A surface rich in lysine and arginine, with exposed hydrophobic side chains among them, poses a double problem: a binder has to accommodate long, flexible, charged groups while shielding nonpolar ones from water. The site here, on a TfoX N-terminal domain-containing protein from Bacteroidota, is such a surface.

Target sequence: MTEQESLFNSIGEKLGEKSQMFGKPCYKVNKKAFACFFQNAMVFKLTDEAHKKALSLDGSQLFDPSGKGRAMKEWVQVPFDYKEQWKGFAEKALEYVGDR

Starting design, a helical minibinder of 76 residues: YEELINEAMDLADTIENPEAREDARTYVEEMVKDFFEDVEGVTDEDLIYRELKELIRFIKPFIREYIRRLRAAANN

Modelled complex:
Amino acid sequence: MTEQESLFNSIGEKLGEKSQMFGKPCYKVNKKAFACFFQNAMVFKLTDEAHKKALSLDGSQLFDPSGKGRAMKEWVQVPFDYKEQWKGFAEKALEYVGDR
Amino acid sequence: YEELINEAMDLADTIENPEAREDARTYVEEMVKDFFEDVEGVTDEDLIYRELKELIRFIKPFIREYIRRLRAAANN
């Protein structure tokens, strides 16, 4: 298991239930995904200031699960370069999705 | 527009696993929501319909590929 995926799991295991979304590893709260692992990066469902902050990071991008240019606007893919911020974003994603 | 959206939803509804089915339905819902936010303020209804049709034509192959992967996983 890569360092990237190990960190993803160490964060997600403390916050939600491990599952899959579109064949990718993810974590869910109340059966709703709030984070997933894609292209060796962690992806978060975010809103408001957390969304703006995550997307402002150099190399972050909106999540495009098909790879064909139509991204999901609430999901932000944050590269491993910002691994120190992954836990914070995961907690914000959990809060957003869990309050729904 | 509901008829076009239902083409994608009907495809998602063919998924047997309830959690996977809901994931696919949520994908359609979020993509359609994002679309209608993008066209907010546009008054040309024929243009909106045509662009929605293109979105649905994009979504359906994605869901079909997901269905193929689910079936492959179930056989292993």
């Amino acid at each position: 298991m890569t360092e990237q995926e190990s960190l993803f799991n160490s964060i997600g295991e403390k916050l939600g239930e491990k599952s899959q979304m579109f064949g990718k590893p993810c974590y869910k709260v109340n059966k709703k995904a709030f984070a997933c692992f894609f292209q060796n990066a962690m992806v978060f469902k975010l809103t408001d200031e957390a969304h703006k902050k995550a997307l402002s990071l150099d190399g972050s991008q909106l999540f495009d699960p098909s790879g064909k240019g139509r991204a999901m606007k609430e999901w932000v893919q944050v590269p491993f370069d910002y691994k120190e911020q992954w836990k914070g974003f995961a907690e914000k994603a959990l809060e957003y999705v869990g309050d729904r | 527009y509901e008829e076009l959206i239902n083409e994608a939803m009907d495809l998602a509804d063919t998924i047997e696993n309830p959690e996977a089915r809901e994931d696919a339905r949520t994908y359609v819902e979020e993509m359609v929501k994002d679309f209608f936010e993008d066209v907010e303020g546009v008054t040309d209804e024929d243009l909106i319909y045509r662009e929605l049709k293109e979105l649905i034509r994009f979504i359906k192959p994605f869901i079909r590929e997901y269905i193929r992967r689910l079936r492959a996983a179930a056989n292993n």

All structures and outcomes come from computation, not from experiment. Each trial makes substitutions in the running best binder and is compared with it.

## Trial 1

Which is predicted to bind more tightly, the L55S/F58V/Y66F variant or the running best? The running best, by far. Binder L55 and F58 lie against target R70, F58 also meets target K68, and binder Y66 rests on target F22. The variant cannot be placed reliably. Smaller side chains probably leave the nonpolar stems of the basic residues uncovered, though no substitution is isolated.

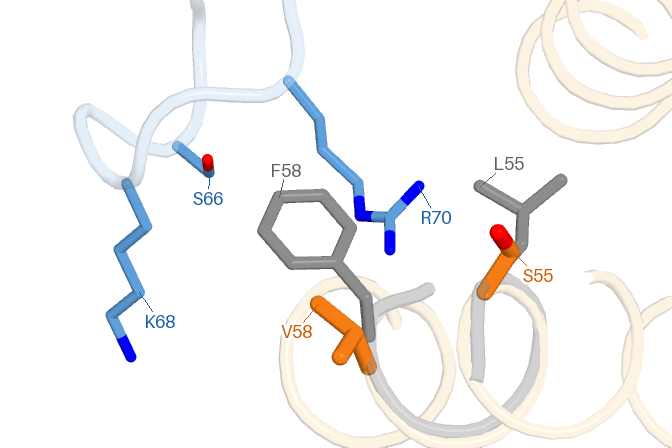
F58V and L55S overlaid on the earlier pose near target S66, K68 and R70, with old side chains gray, new ones orange and target residues blue. Throughout, dashed lines are the polar contacts of just the one model drawn; a bond that most other predictions lack is treated as absent in the text.

## Trial 2

Does E19Y/D34V/L55W strengthen the binder's modelled hold? No, it becomes much weaker. Binder E19 hydrogen-bonds to target S19 and pairs with target K28, while binder D34 bonds to the backbone of target K73. Removing both carboxylates and adding bulk beside target R70 may explain why no dependable complex emerges.

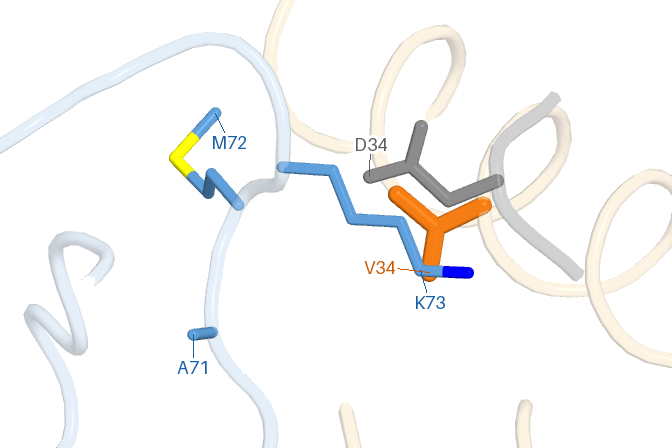
D34V overlaid on the earlier pose near target A71, M72 and K73.

## Trial 3

Is Y27R/F58G/F62V enhancing, neutral or detrimental for predicted affinity? Strongly detrimental. Binder Y27 covers target F22 and M72, and binder F62 covers target F22, P65 and S66. With three rings gone, much of the hydrophobic contact presumably goes too, and the binder's position becomes uncertain.

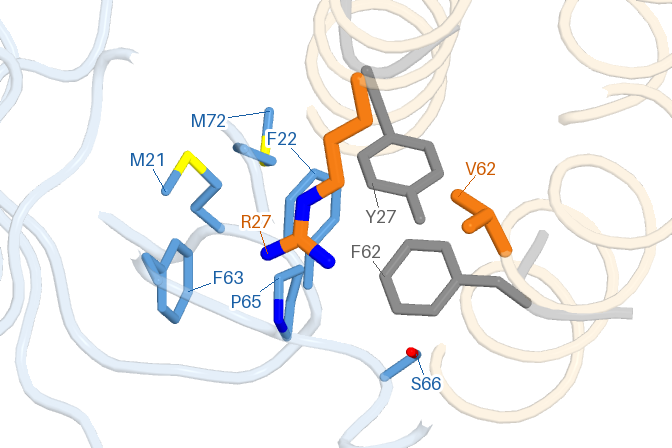
F62V and Y27R overlaid on the earlier pose near target F22, P65, S66 and M72.

## Trial 4

If you try L55G alone, what do you anticipate for binding? A steep predicted decline. Binder L55 leans on target R70, and without it no trustworthy pose is found. Glycine removes the side chain and favors helices poorly, so either lost contact or a less stable helix 3 could be responsible.

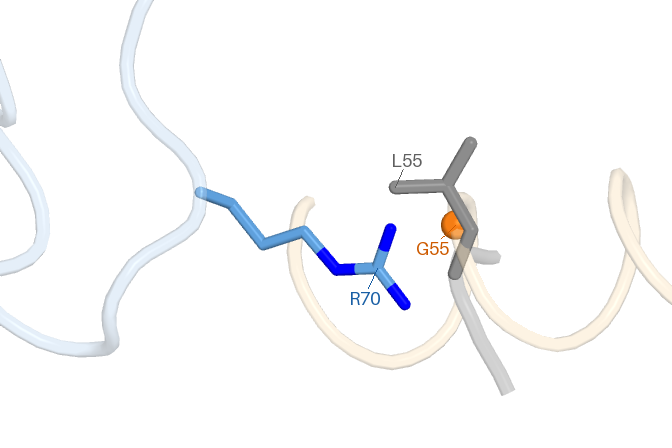
L55G beside target R70.

## Trial 5

Where does the Y1P variant land relative to the running best? Above it in the predictions, so Y1P is carried forward. Neither residue at this terminal loop position keeps contact with the target, and the contacts do not explain the gain.

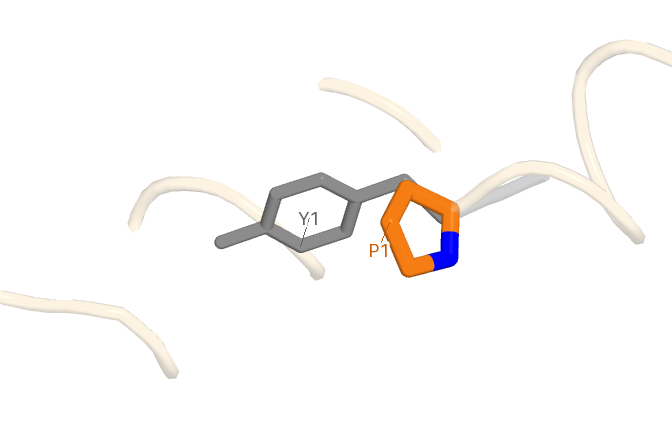
Y1P, with no target residue close enough to draw.

## Trial 6

What happens to computed affinity when E54D is introduced? It holds about steady, and E54 stays. Both acids only graze target R70 from helix 3, so shortening the side chain while keeping its charge plausibly matters little.

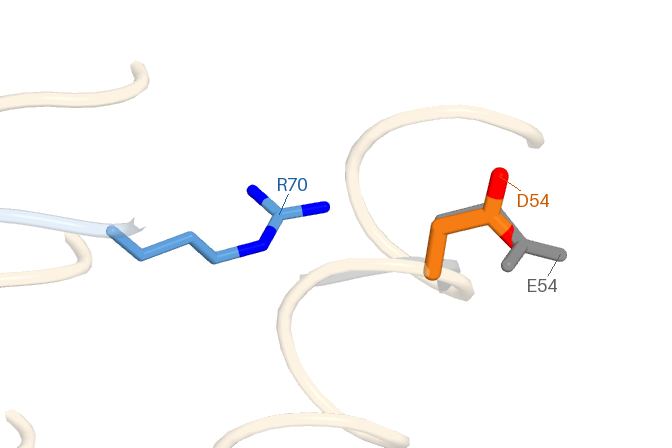
E54D near target R70.

## Trial 7

Compare the R69N variant with the running best: which is expected to bind more tightly? Neither; they look equivalent, and R69 stays. Neither side chain engages the target consistently from this spot on helix 3, which fits the result.

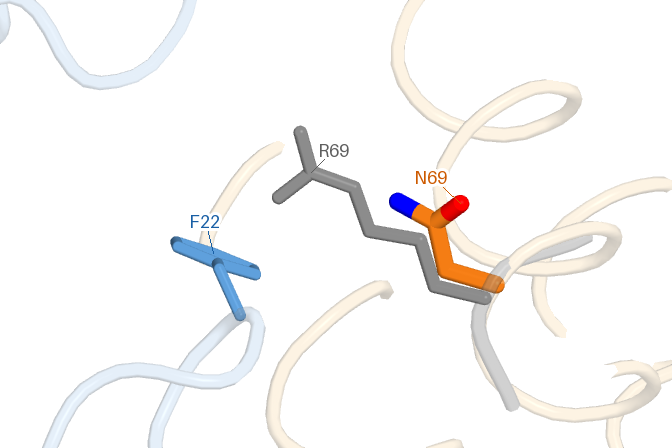
R69N near target F22.

## Trial 8

Does E30I/M31D/F58Q strengthen predicted binding? No, it weakens it greatly, leaving no reliable arrangement. Binder E30 forms a salt bridge with target K45 and a hydrogen bond with target W75, and isoleucine's side chain can make neither. Binder M31, against target R70 and M72, turns polar, as does binder F58. The swaps probably mismatch both kinds of surface.

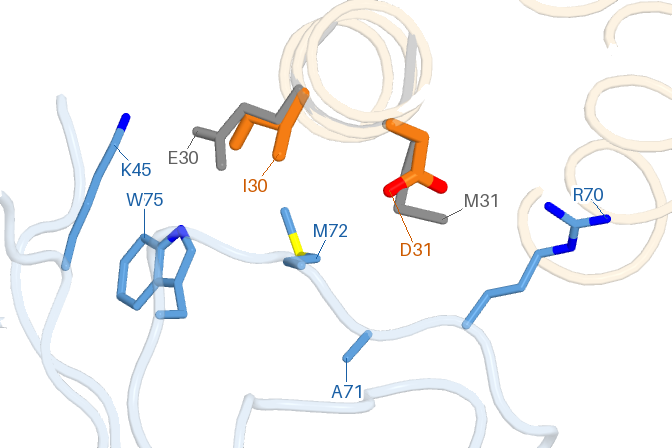
E30I and M31D overlaid on the earlier pose near target K45, R70, M72 and W75.

## Trial 9

How would you classify Y27W/M31N/R69W: enhancing, neutral or detrimental? Highly detrimental to modelled affinity, with no convincing placement. Tryptophan may fit poorly where binder Y27 meets target F22 and M72, and asparagine offers less nonpolar surface than binder M31. Binder R69 has no stable contact to lose, but its share cannot be separated.

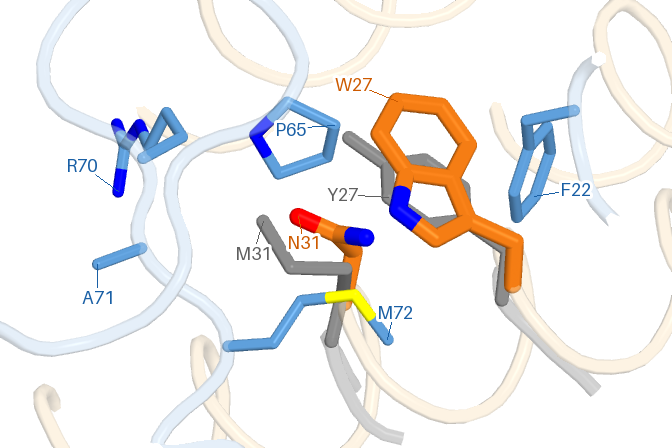
Y27W and M31N near target F22, P65, R70 and M72.

## Trial 10

What would you expect from M31R/D34L/F58Y? A large decline in predicted binding, and an unresolved pose. M31R puts a positive charge beside target R70, and D34L removes the group that bonds to the backbone of target K73. Either could hurt, while the effect of the added hydroxyl at binder position 58 is unknown.

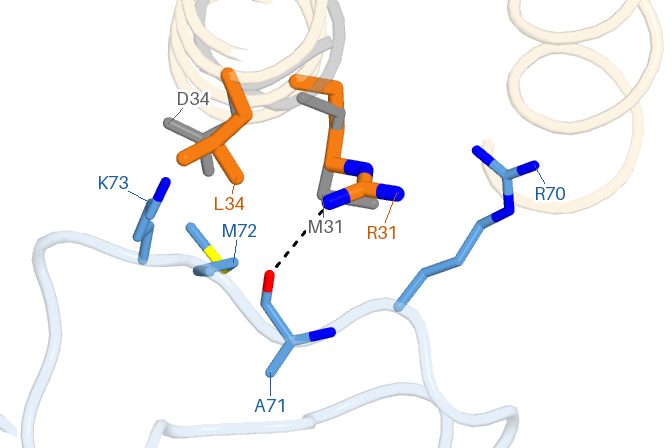
D34L and M31R near target R70, A71, M72 and K73.

## Trial 11

Where does E30W/M31Q/F58D land against the running best? Far below it in predicted binding. The new contacts look attractive: binder W30 nestles against target M21, F22, M72 and W75, binder Q31 bonds to the backbone of target R70, and binder D58 pairs with that arginine. Binder D23 also gains contacts with target M21 and F22.

However, the salt bridges from binder E30, D23 and K33 to target K45, K28 and E74, respectively, all disappear. The new contacts apparently cannot repay the loss of the old ones.

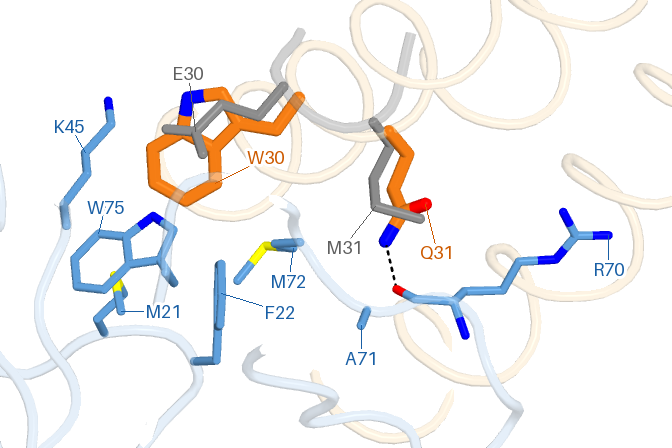
E30W and M31Q among target M21, F22, K45, R70, M72 and W75.

## Trial 12

What does F62I do to predicted affinity? Affinity falls. Binder F62 spans target F22, P65 and S66, whereas isoleucine reaches only the first. This single substitution suggests that the position needs the reach of a ring as well as hydrophobicity.

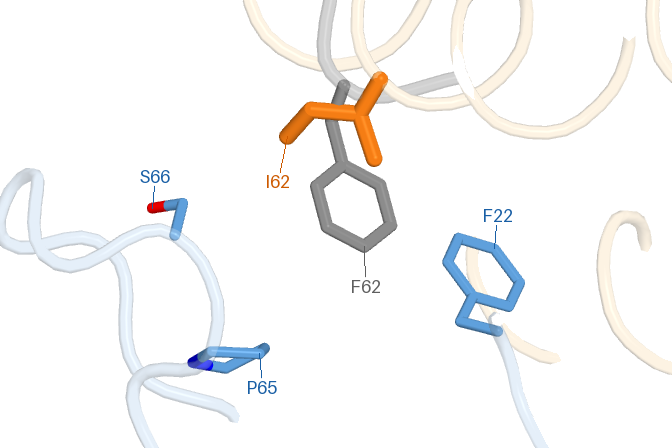
F62I beside target F22, P65 and S66.

## Trial 13

Which has the tighter modelled grip, E19L/D34N/D38Y or the running best? The running best, by a wide margin. The variant, which finds no clear docking position, removes three acids from helix 2: one paired with target K28 and two engaging target K73. Poorer charge complementarity is a likely cause.

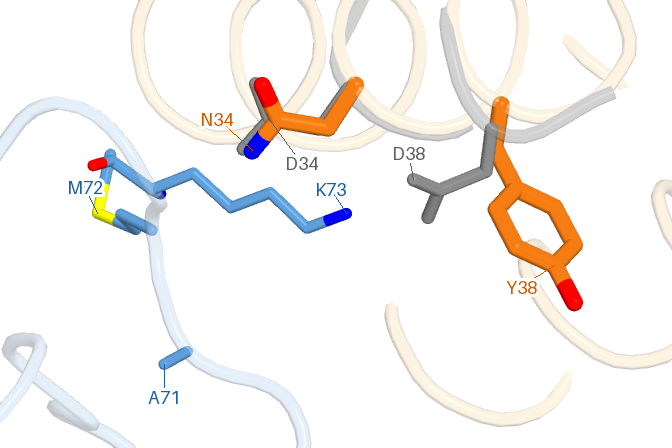
D34N and D38Y overlaid on the earlier pose near target A71, M72 and K73.

## Trial 14

Does E19Q/D38Q/F62K tighten the binder's hold? No, predicted binding is far weaker and the pose is in doubt. Glutamines stay polar but cannot form the salt bridges to target K28 and K73. Lysine also replaces the ring against target F22 and P65, bringing positive charge to an already basic site.

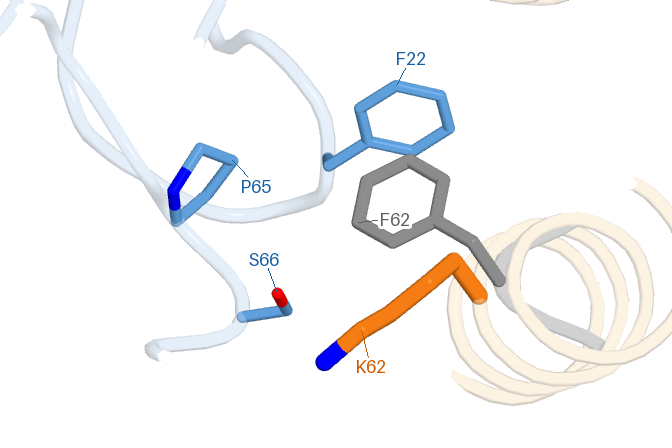
F62K beside target F22, P65 and S66.

## Trial 15

Is the computed effect of D23H/E30N/L55F enhancing, neutral or detrimental? Severely detrimental, with no well-defined complex. The acids that pair with target K28 and K45 are gone, and a rigid ring replaces leucine beside target R70. Lost attraction, crowding or both may be at work.

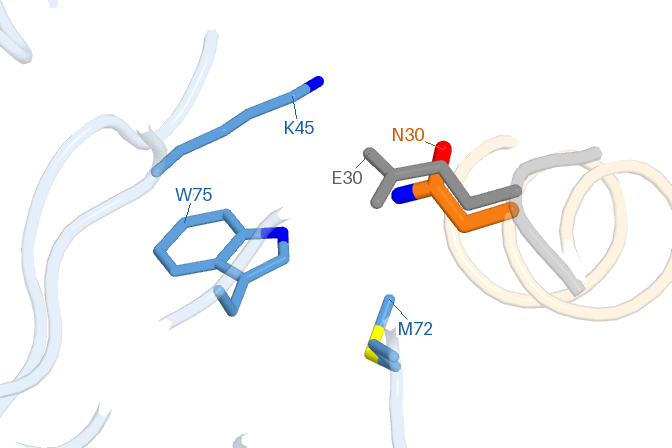
E30N overlaid on the earlier pose near target K45, M72 and W75.

## Trial 16

If you try E22F/L47Y/K53R, what outcome do you anticipate? A predicted improvement, and all three are carried forward. None of the original residues has a lasting target contact. The binder's new F22, on helix 2, meets target K32, while its Y47 and R53 remain unengaged. Elsewhere, binder D23 gains contact with target M21, and binder R69 approaches the like-charged target K24. The extra packing may help, but no substitution can be credited alone.

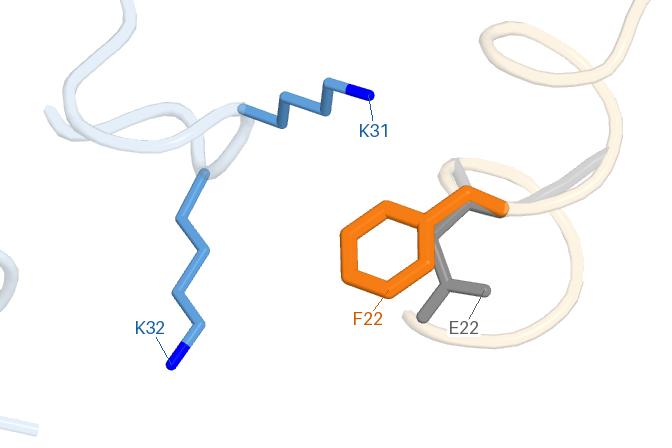
Binder E22F near target K31 and K32.

## Trial 17

Where does K33R/F58I/F62Y land relative to the running best? Above it in predicted binding, and all three are kept. Binder R33 preserves the salt bridge with target E74, despite nearing target R100, and binder I58 still lies against target K68 and R70. Binder Y62 retains the ring's contacts and adds a hydrogen bond to target K24.

Binder E51 now also pairs with target R70, and binder I63 reaches target F22. The set plausibly succeeds by adding interactions while preserving the existing ones.

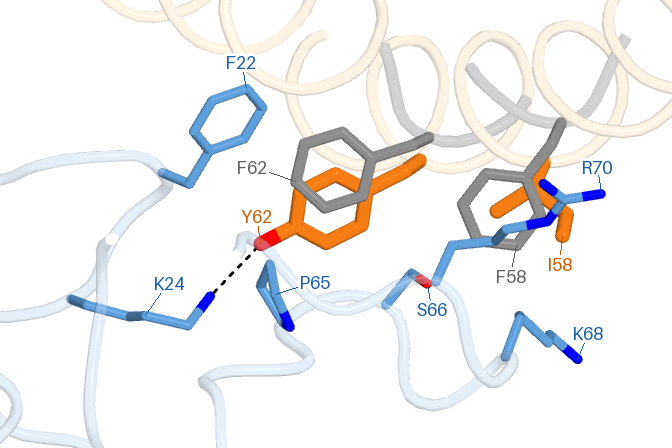
F62Y and F58I among target F22, K24, P65, S66, K68 and R70.

## Trial 18

What happens to modelled affinity when F22S/D38A/E51F enters the binder? It falls sharply, and the variant cannot be positioned with confidence. Binder F22 by now only brushes target K31, whereas binder D38 and E51 pair with target K73 and R70. Losing those salt bridges is the likelier explanation.

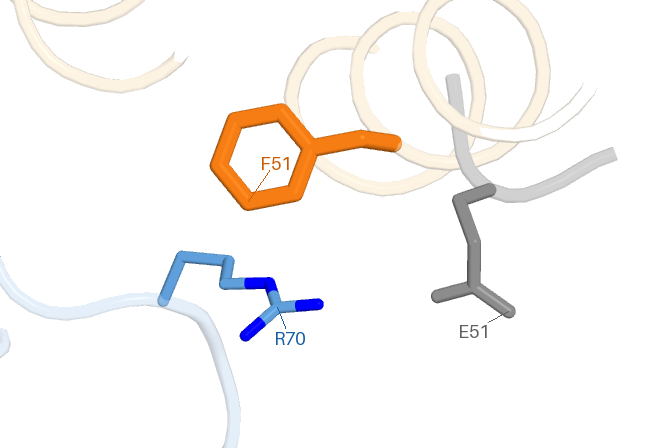
E51F beside target R70.

## What this target wants

The overall best design comes from trial 17 and carries Y1P, E22F, K33R, L47Y, K53R, F58I and F62Y. It is predicted to bind far better than the start, through a confidently modelled interface.

Final sequence: PEELINEAMDLADTIENPEARFDARTYVEEMVRDFFEDVEGVTDEDYIYRELRELIRIIKPYIREYIRRLRAAANN

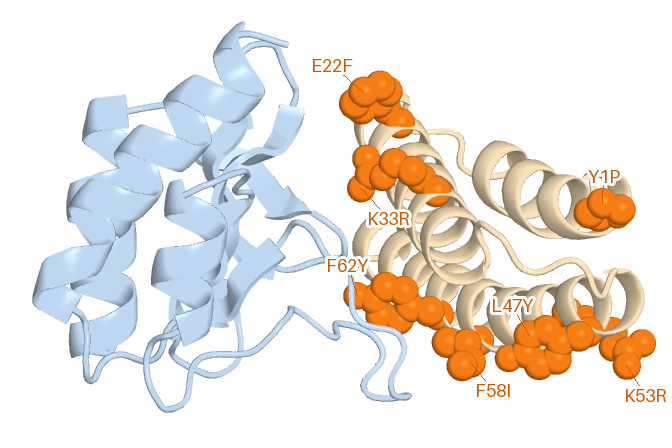
The final complex, with the target pale blue, the binder pale orange and side chains that differ from the start as orange spheres.

On binder helix 2, the predictions favor acids facing lysines: E19 and D23 for target K28, E30 for target K45, and D34 and D38 for target K73. A basic residue at binder position 33 complements target E74. Among these charges, binder Y27 covers target F22 and M72, and binder M31 lies along target R70.

On helix 3, they favor leucine at 55 and a sizeable hydrophobic side chain at 58 against target R70, with binder E51 supplying the countercharge. Binder position 62 does best with an aromatic ring, which joins binder I63 and Y66 around target F22.

The predictions argue against glycine at 55 and isoleucine at 62, each tested alone. Combined substitutions also warn, less specifically, against removing interface acids or making the hydrophobic contacts small or charged. The favored binder keeps both its charge pairs and its nonpolar cover, and adds contacts around them.